Variants of a minibinder against DprA

The target is the DNA-protecting protein DprA from Gammaproteobacteria.

Target sequence: MHKTDIHYWLALKLIPRLAVHKKLALVKKFGLETLFEQPSVLTSSHGLSVKQLSRFHQPDWQKVQQIIDTSKNCSSEIIGYNHSAYPKLLKQIYDPPLVLFAQGNTQLLNQAQLGIVGSRNATESGREQACVFAQGMAQSHIVVTSGLALGIDAAAHKGALTYDASTIAVVATGLDSIYPARHNPLAKQILAQQGLLISEFVPGTPARAGHFPKRNRIISGMSQGVLVVEATLKSGSLITARCALEQNRDVFAVPNSIYNEQAKGCHWLIKQGAKLVEDCADILEELNLDENSSLHLKQERQEQLNSQLIQNKEEDKIIPQKDLCNDALLASVGFEVTPVDRVVSRSKLPIEEVLTRLTVLELSGLVSAVPGGYLRVK

Starting binder sequence: MSRFEPGSRADRLKQEILAVLTPEQREAFLKLDDESDDEEDDDEEFFYYAVWFVRFGDIDSDEF

Predicted starting complex, target first:
């Protein structure tokens, strides 16, 4: 049986409970094909469980082939991490998907994008605003990227499509089905206008609540920034904005009346440092500045962080016990804005654990997430 | 039905998270834990997105 890079990327994806950055570190050290064709290079000293080691030695090639065959049957391309079409901005996030499933115009993946997101229960005014912003982005050759959800997402897609432009939908299901089902016509129109549907999830994956937050990181991760048009304080679109903040992407929010419940999430973001925007010019001003300076810095920061995580893993035999040190992590966050990479270096914890524990500290009211990192508030 | 072995490091982090959640948020978190596929992501990644899900609660599902 002839195996391609896609077979190996899928086999790597299927290795259970192994962090993406650890998977990528193994690929860098040994080579992707070697991990599966000469798995004896792997030992328990590489931080792998018995189950994980056994899966390198005995990959589920039948499931890999089933994923490939099913993807072909629904006209989906499989884009591995090293494929030339893989979005370069997405590689910068701390947990980039190892593969993307794609239907449509994959050339969009590396074009400049703006995420436009918001409430599923948007007001008519909010939907109109999303449409106008989407049209303005299309006029400026910025691809509108959203999640195909009700409300703001749909209005943003329709705005780009009305201007006869391409748009990207990032979904939380396998591409063999569309959720919500009422957006099957919208998905078809996106494809008809040289757009793109993408998913991290294999064909046959149903809509599950826990998959939508993971999808949101891809919206922000492919985008130079994220615009939130309307959001309550409980809106899932605030997850997308938070991902953008942590990924060092711009966050924009539309202001509205203090009596409008659908504005409270946007006001909260503005108080956290998101840029208040009234029109596309406000957004484009920031995206031009980012293009000239911040893209280079963002790439260098992510590379430095990835290198630090790899180095710490290789030297981590004396890493302190982490499950007992919320106070030690809190001490790693200053009363000034403290970048996540500095919290990682000060605490000597893995980045994923740092991010989770910072969220717990924020829920406890001890730190606050702001542009550029976290700050201690008590 | 939890994805985490009782007494493990991940289970202890789960208990820390549950301790700071409201009863409604705790119920939603436990539902996500029960529905999780053991093979899809590492434990820290699960926790990060699960905590954001329960904090905000309103996502792209008919059930929310």
């Amino acid at each position: 049986m002839h195996k391609t890079d896609i077979h190996y990327w899928l086999a790597l994806k299927l290795i259970p409970r192994l962090a993406v950055h650890k998977k990528l570190a193994l690929v860098k050290k040994f080579g992707l094909e070697t991990l599966f064709e000469q798995p004896s290079v792997l030992t328990s000293s590489h931080g792998l469980s018995v189950k994980q080691l056994s899966r390198f030695h005995q990959p589920d090639w039948q499931k890999v082939q089933q994923i490939i065959d099913t993807s072909k049957n629904c006209s989906s391309e499989i884009i591995g991490y090293n494929h030339s079409a893989y979005p370069k901005l997405l590689k910068q996030i701390y947990d980039p998907p190892l593969v993307l499933f794609a239907q449509g115009n994959t050339q969009l993946l590396n074009q400049a994008q703006l995420g436009i997101v918001g409430s599923r229960n948007a007001t008519e005014s909010g939907r109109e605003q999303a449409c106008v912003f989407a049209q303005g982005m299309a006029q400026s050759h910025i691809v509108v990227t959203s999640g195909l959800a009700l409300g703001i997402d749909a209005a943003a897609h329709k705005g780009a499509l009305t201007y006869d432009a391409s748009t990207i939908a990032v979904v939380a299901t396998g591409l063999d089905s569309i959720y919500p089902a009422r957006h099957n016509p919208l998905a078809k129109q996106i494809l008809a206008q040289q757009g793109l549907l993408i998913s991290e999830f294999v064909p046959g994956t149903p809509a599950r609540a826990g998959h939508f937050p993971k999808r949101n990181r891809i919206i922000s991760g492919m985008s130079q920034g994220v615009l939130v048009v309307e959001a309550t304080l409980k809106s899932g679109s605030l997850i997308t904005a938070r991902c953008a903040l942590e990924q060092n992407r711009d966050v924009f929010a539309v202001p509205n009346s203090i009596y409008n419940e659908q504005a409270k999430g946007c006001h909260w973001l503005i108080k956290q440092g998101a840029k208040l925007v009234e029109d596309c010019a406000d957004i484009l001003e920031e995206l031009n500045l980012d293009e000239n300076s911040s893209l280079h810095l963002k790439q260098e920061r992510q590379e430095q962080l990835n290198s630090q995580l790899i180095q710490n893993k290789e030297e981590d035999k004396i890493i302190p016990q982490k499950d007992l040190c919320n106070d030690a992590l809190l001490a790693s966050v200053g009363f000034e804005v403290t970048p996540v990479d500095r919290v990682v270096s000060r605490s000597k914890l893995p980045i994923e654990e740092v991010l989770t524990r910072l969220t717990v500290l924020e829920l406890s009211g001890l730190v606050s997430a702001v542009p550029g990192g976290y700050l201690r508030v008590k | 039905m939890s994805r985490f072995e009782p007494g493990s490091r991940a289970d202890r982090l789960k208990q820390e998270i549950l301790a700071v959640l409201t009863p409604e948020q705790r119920e939603a978190f436990l539902k996500l834990d029960d529905e999780s596929d053991d093979e899809e992501d590492d434990d820290e990644e699960f926790f990060y997105y699960a905590v954001w899900f329960v904090r905000f609660g309103d996502i792209d599902s008919d059930e929310f």

Nothing here was measured; every structure and outcome is a computed prediction.

Changing the binder's tryptophan 52 to tyrosine and phenylalanine 53 to valine, both in helix 3, weakened predicted binding relative to the start. Tyr52 stayed against target Ile239 and Arg242, adding a hydrogen bond to the arginine, but lost Thr359. Val53 reached target Pro213 but no longer Ala209. Thinner packing at either position could explain the decline.

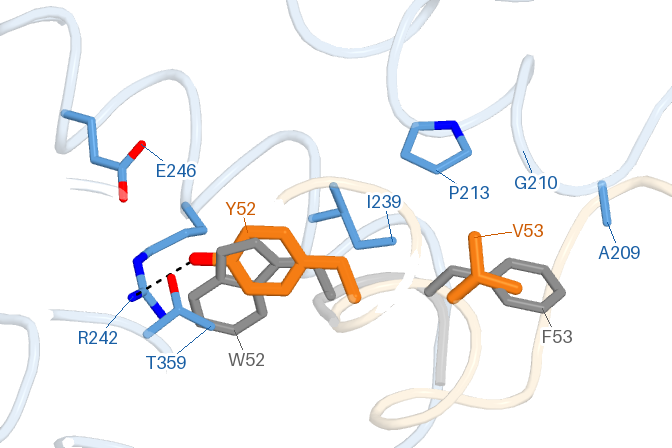
Tryptophan 52 to tyrosine and phenylalanine 53 to valine, with old side chains gray, new ones orange, and target residues including Pro213, Ile239 and Arg242 blue. Throughout, dashed lines are the polar contacts of just the one model drawn; some don't hold up in repeat predictions, and the text doesn't count them.

With arginine 9 changed to isoleucine in helix 1, the design ranked worse than the start. Arg9 had formed a salt bridge with target Glu353, whereas the isoleucine found no lasting partner, suggesting that the charge pair was useful.

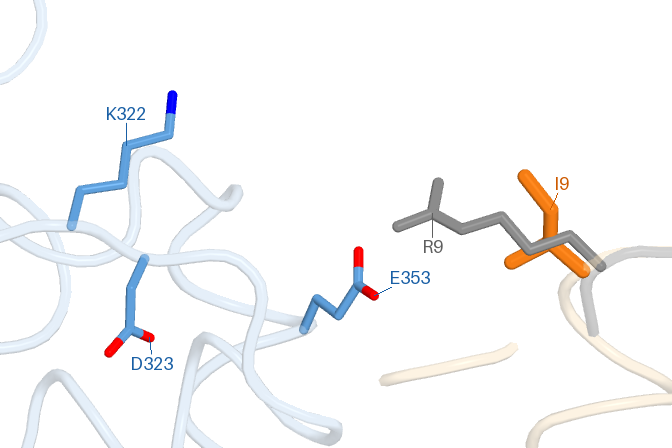
Arginine 9 to isoleucine, with target Glu353.

Phenylalanine 56 to serine, in helix 3, also weakened predicted binding. The ring had rested against target Leu238, Ile239 and Trp268, and serine retained only Ile239. A small polar side chain probably left too much of this hydrophobic patch uncovered.

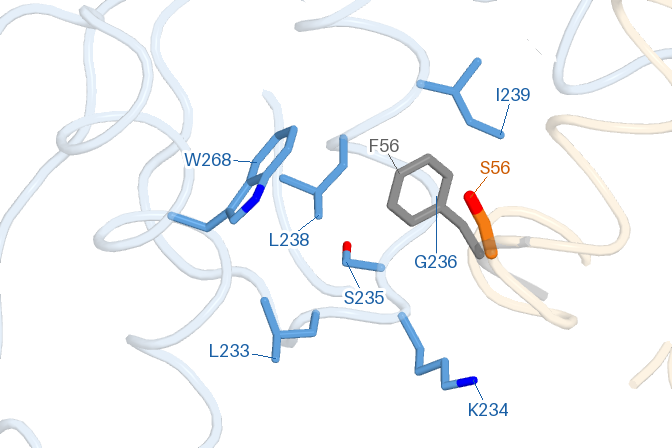
Phenylalanine 56 to serine, with target Leu238, Ile239 and Trp268.

A design pairing valine 51 to serine with arginine 55 to aspartate, in helix 3, was expected to be a far weaker binder than the start. Val51 had touched target Thr359, while Arg55 lay against Leu363 and formed a salt bridge with Glu362. The variant could not be placed reliably on the target, so lost packing and repulsion from Glu362 are only possible explanations.

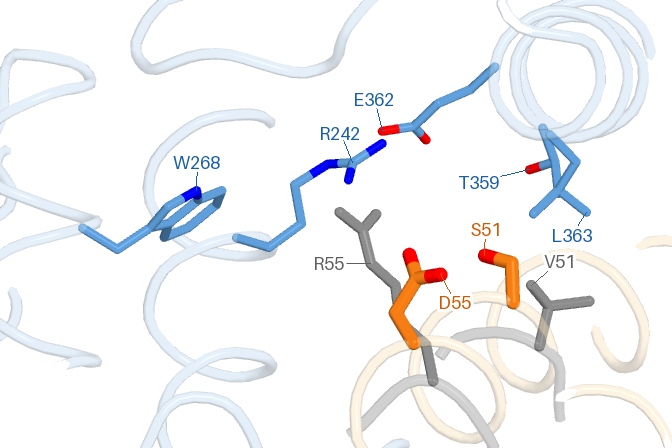
Valine 51 to serine and arginine 55 to aspartate, with target Thr359, Glu362 and Leu363.

In the loop after helix 3, aspartate 58 to serine with isoleucine 59 to methionine left predicted binding about the same. The salt bridge from Asp58 to target Arg120 disappeared, while Met59 reached target Lys234 and binder Asp60 hydrogen-bonded to the backbone of target Gly236. Gains and losses may have cancelled, and the start remained the best design so far.

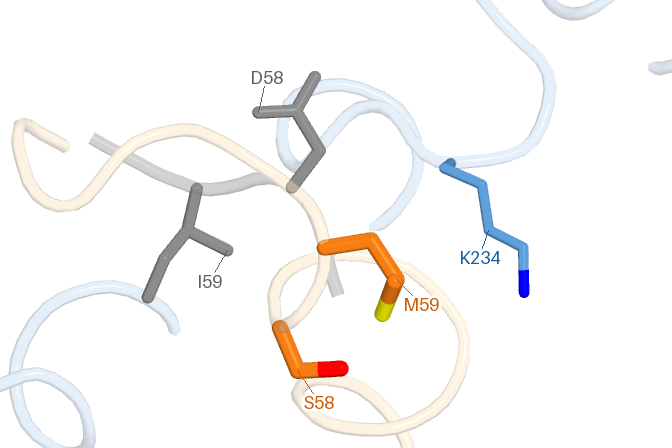
Aspartate 58 to serine and isoleucine 59 to methionine, with target Lys234 and the old binder overlaid on the new pose.

Tryptophan 52 to leucine made predicted binding far stronger. Leucine kept only target Ile239, giving up Arg242 and Thr359, but elsewhere binder Leu13, Val20 and Glu40 gained contacts with target Arg357, Val360 and Lys13, respectively. A compact aliphatic side chain may have let the binder settle in a way that the aromatics tried here did not. This became the best design so far.

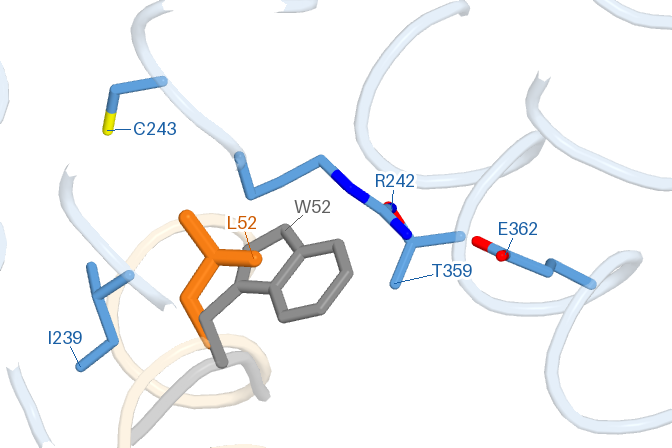
Tryptophan 52 to leucine, with target Ile239, Arg242 and Thr359.

On that background, aspartate 41 to threonine and aspartate 42 to serine, in the loop before helix 3, ranked better. Thr41 replaced a salt bridge to target Lys214 with a hydrogen bond. Ser42 still touched target Ala19 but no longer put a negative charge near Glu352. Relief of that repulsion is a plausible cause, though neither change was tested alone. Both were carried forward.

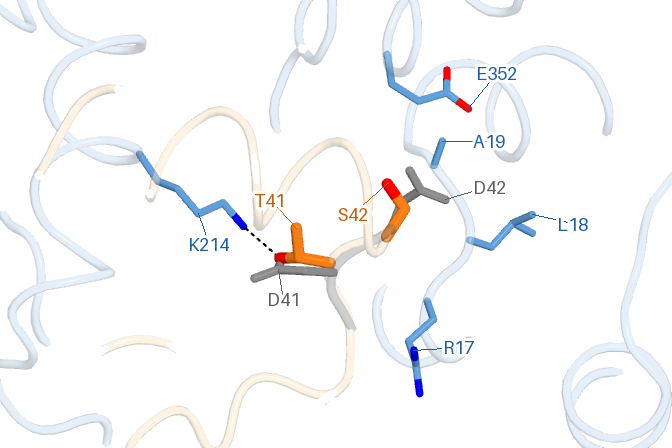
Aspartate 41 to threonine and aspartate 42 to serine, with target Ala19, Lys214 and Glu352.

Glutamate 35 to aspartate in helix 2, together with glutamate 45 to methionine in helix 3, ranked level with the best design so far and was not kept. Either acid at position 35 only grazed target Arg208. Met45 lay against target Asp95, Glu352 and Leu355, removing a like charge near Asp95 but sacrificing a hydrogen bond to the backbone of target Val20, perhaps an even trade.

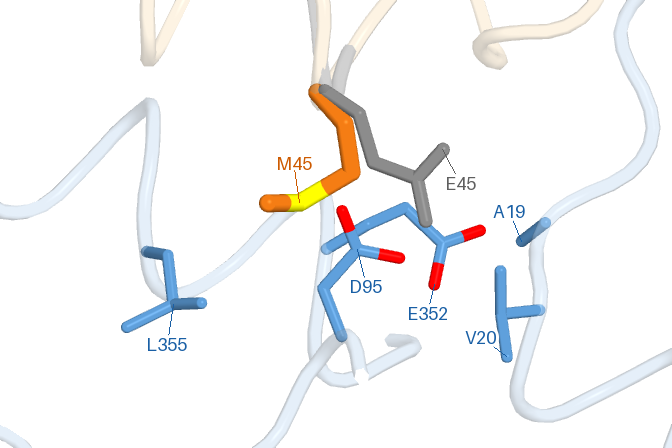
Glutamate 45 to methionine, with target Val20, Asp95, Glu352 and Leu355.

Changing leucine 13 to proline and valine 20 to arginine, in helix 1, made predicted binding far weaker. Leu13 had packed against target Thr356 and Arg357, which proline scarcely reached. Arg20 gained a hydrogen bond to the backbone of target Leu363 but lost Val360. The salt bridges from binder Arg9 and Glu16 also vanished, as might happen if proline distorted the helix, although the arginine may share the blame.

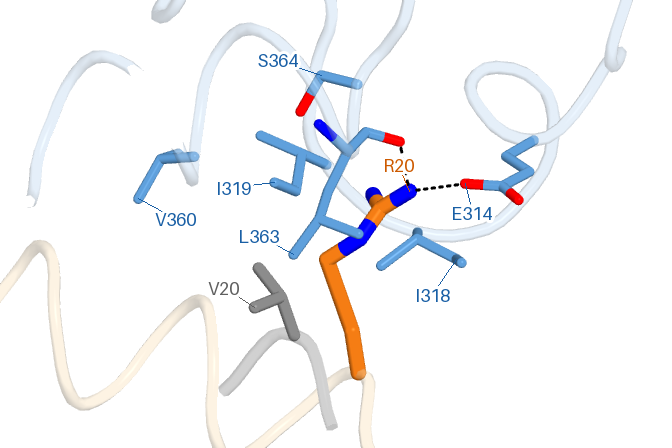
Valine 20 to arginine, with target Val360, Leu363 and Ser364.

Serine 42 to proline in the loop, combined with valine 54 to glutamate in helix 3, ranked far worse. Ser42 had sat against target Ala19, and Val54 had only brushed Lys234. No dependable model of the new complex emerged, so contacts cannot explain the drop.

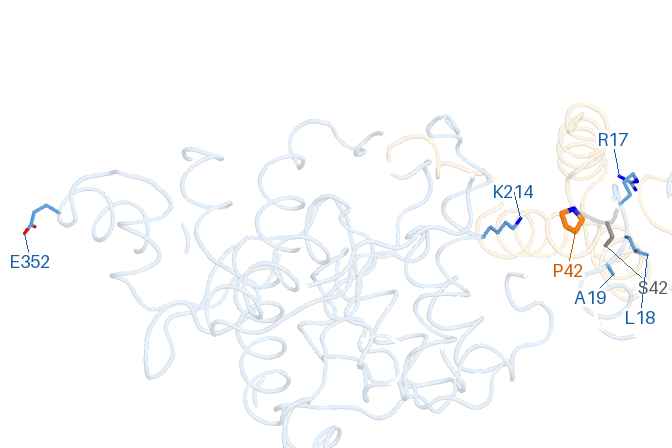
Serine 42 to proline, with target Arg17, Leu18 and Ala19.

A design with two loop changes, serine 42 to valine and phenylalanine 64 to glutamine, was expected to be a weaker binder. Val42 extended its contacts to target Arg17 and Leu18. The terminal Phe64, however, had nestled among target Tyr179, Ala207, Arg208, Ala209 and Phe212, and glutamine made only a backbone hydrogen bond to Tyr179. Losing that aromatic packing is the likelier cause, though it was not isolated.

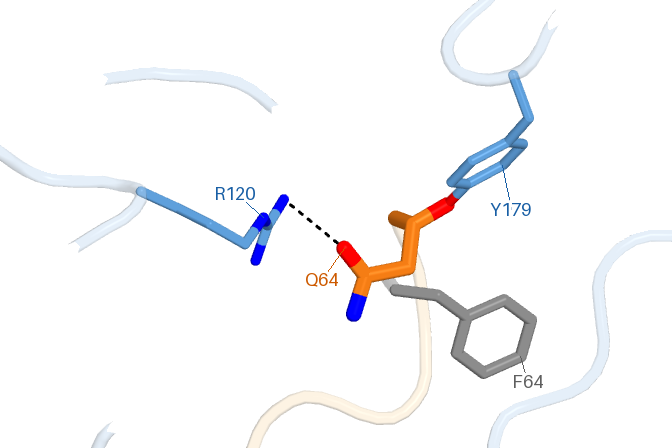
Phenylalanine 64 to glutamine, with target Arg120 and Tyr179 and the old binder overlaid on the new pose.

In helix 3, phenylalanine 47 to valine with valine 51 to leucine strengthened predicted binding. Position 47 only skimmed target Thr356 before and after, while Leu51 spanned Thr356 as well as Thr359. Binder Leu13 and Ile17 also gained contacts with target Glu353 and Thr356, respectively. Redistributing hydrophobic bulk may have improved the fit against this target helix, and the pair joined the best design so far.

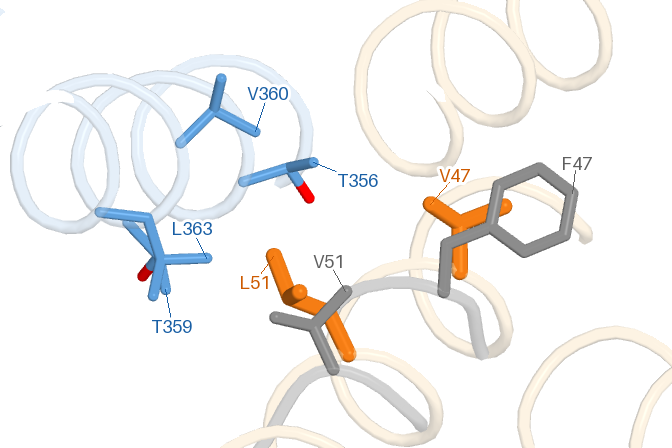
Phenylalanine 47 to valine and valine 51 to leucine, with target Thr356 and Thr359.

Tyrosine 48 to arginine, in helix 3, left the ranking essentially unchanged. Arginine kept target Leu355 and exchanged Thr356 for contact with Tyr94 and a salt bridge to Glu246. The two arrangements seemed comparable, and tyrosine stayed.

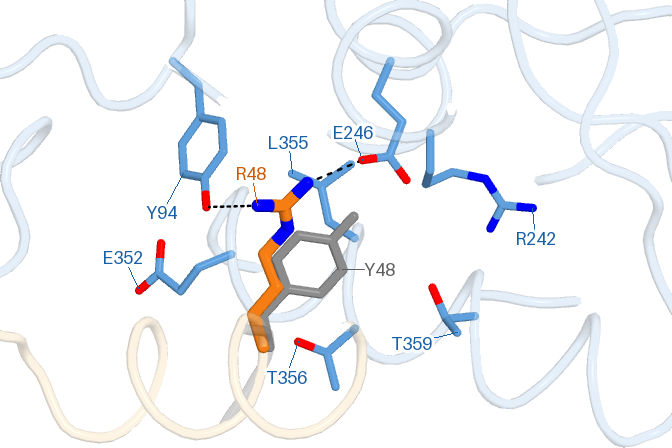
Tyrosine 48 to arginine, with target Tyr94, Glu246, Leu355 and Thr356.

With valine 20 changed to leucine in helix 1, predicted binding was about the same. Both side chains rested on target Val360, and the extra carbon apparently offered no net benefit. Valine was retained.

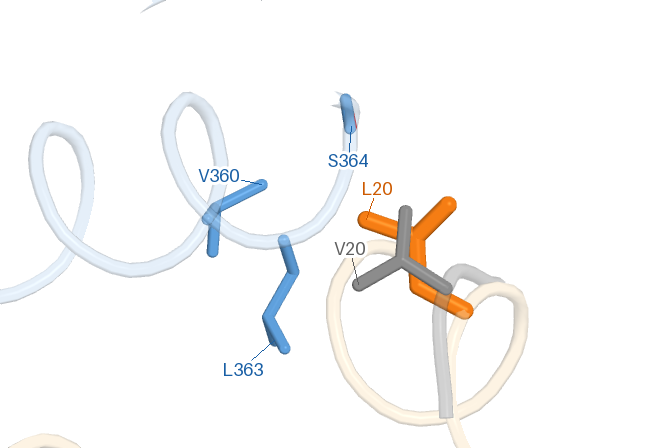
Valine 20 to leucine, with target Val360, Leu363 and Ser364.

The best design overall carried Thr41, Ser42, Val47, Leu51 and Leu52. It ranked far better than the start, with a confidently predicted interface.

Final binder sequence: MSRFEPGSRADRLKQEILAVLTPEQREAFLKLDDESDDEETSDEEFVYYALLFVRFGDIDSDEF

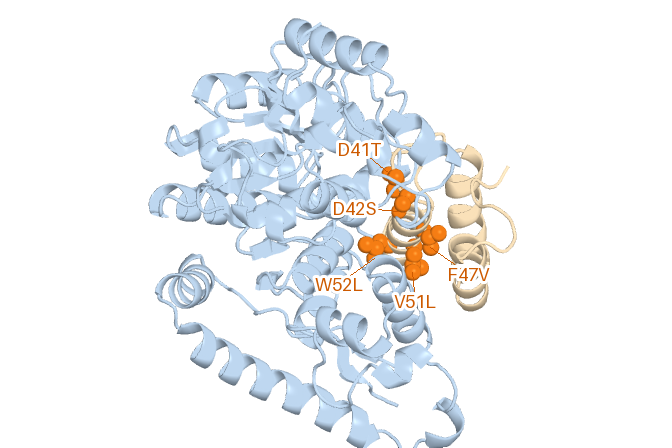
The final complex, with the target pale blue, the binder pale orange and side chains that differ from the start as orange spheres.

Against this target, the predictions favor a helix 3 with hydrophobic side chains of well-matched size. The clearest preference is leucine over tryptophan at position 52, facing target Ile239. Phe56 suits the patch around target Leu238 and Trp268, and Leu51, in combination with Val47, suits target Thr356 and Thr359. Position 48 accepts tyrosine or arginine. In helix 1, they favor Arg9 opposite target Glu353, Leu13 against Arg357, and valine or leucine at position 20. In the loops, paired changes point to small, neutral polar residues at 41 and 42 and an aromatic ring at 64.

The predictions argue against replacing Arg9 with a hydrophobic residue or shrinking Phe56. Prolines at 13 or 42, arginine at 20, serine at 51 and acids at 54 or 55 also look best avoided, although each appeared only alongside another change.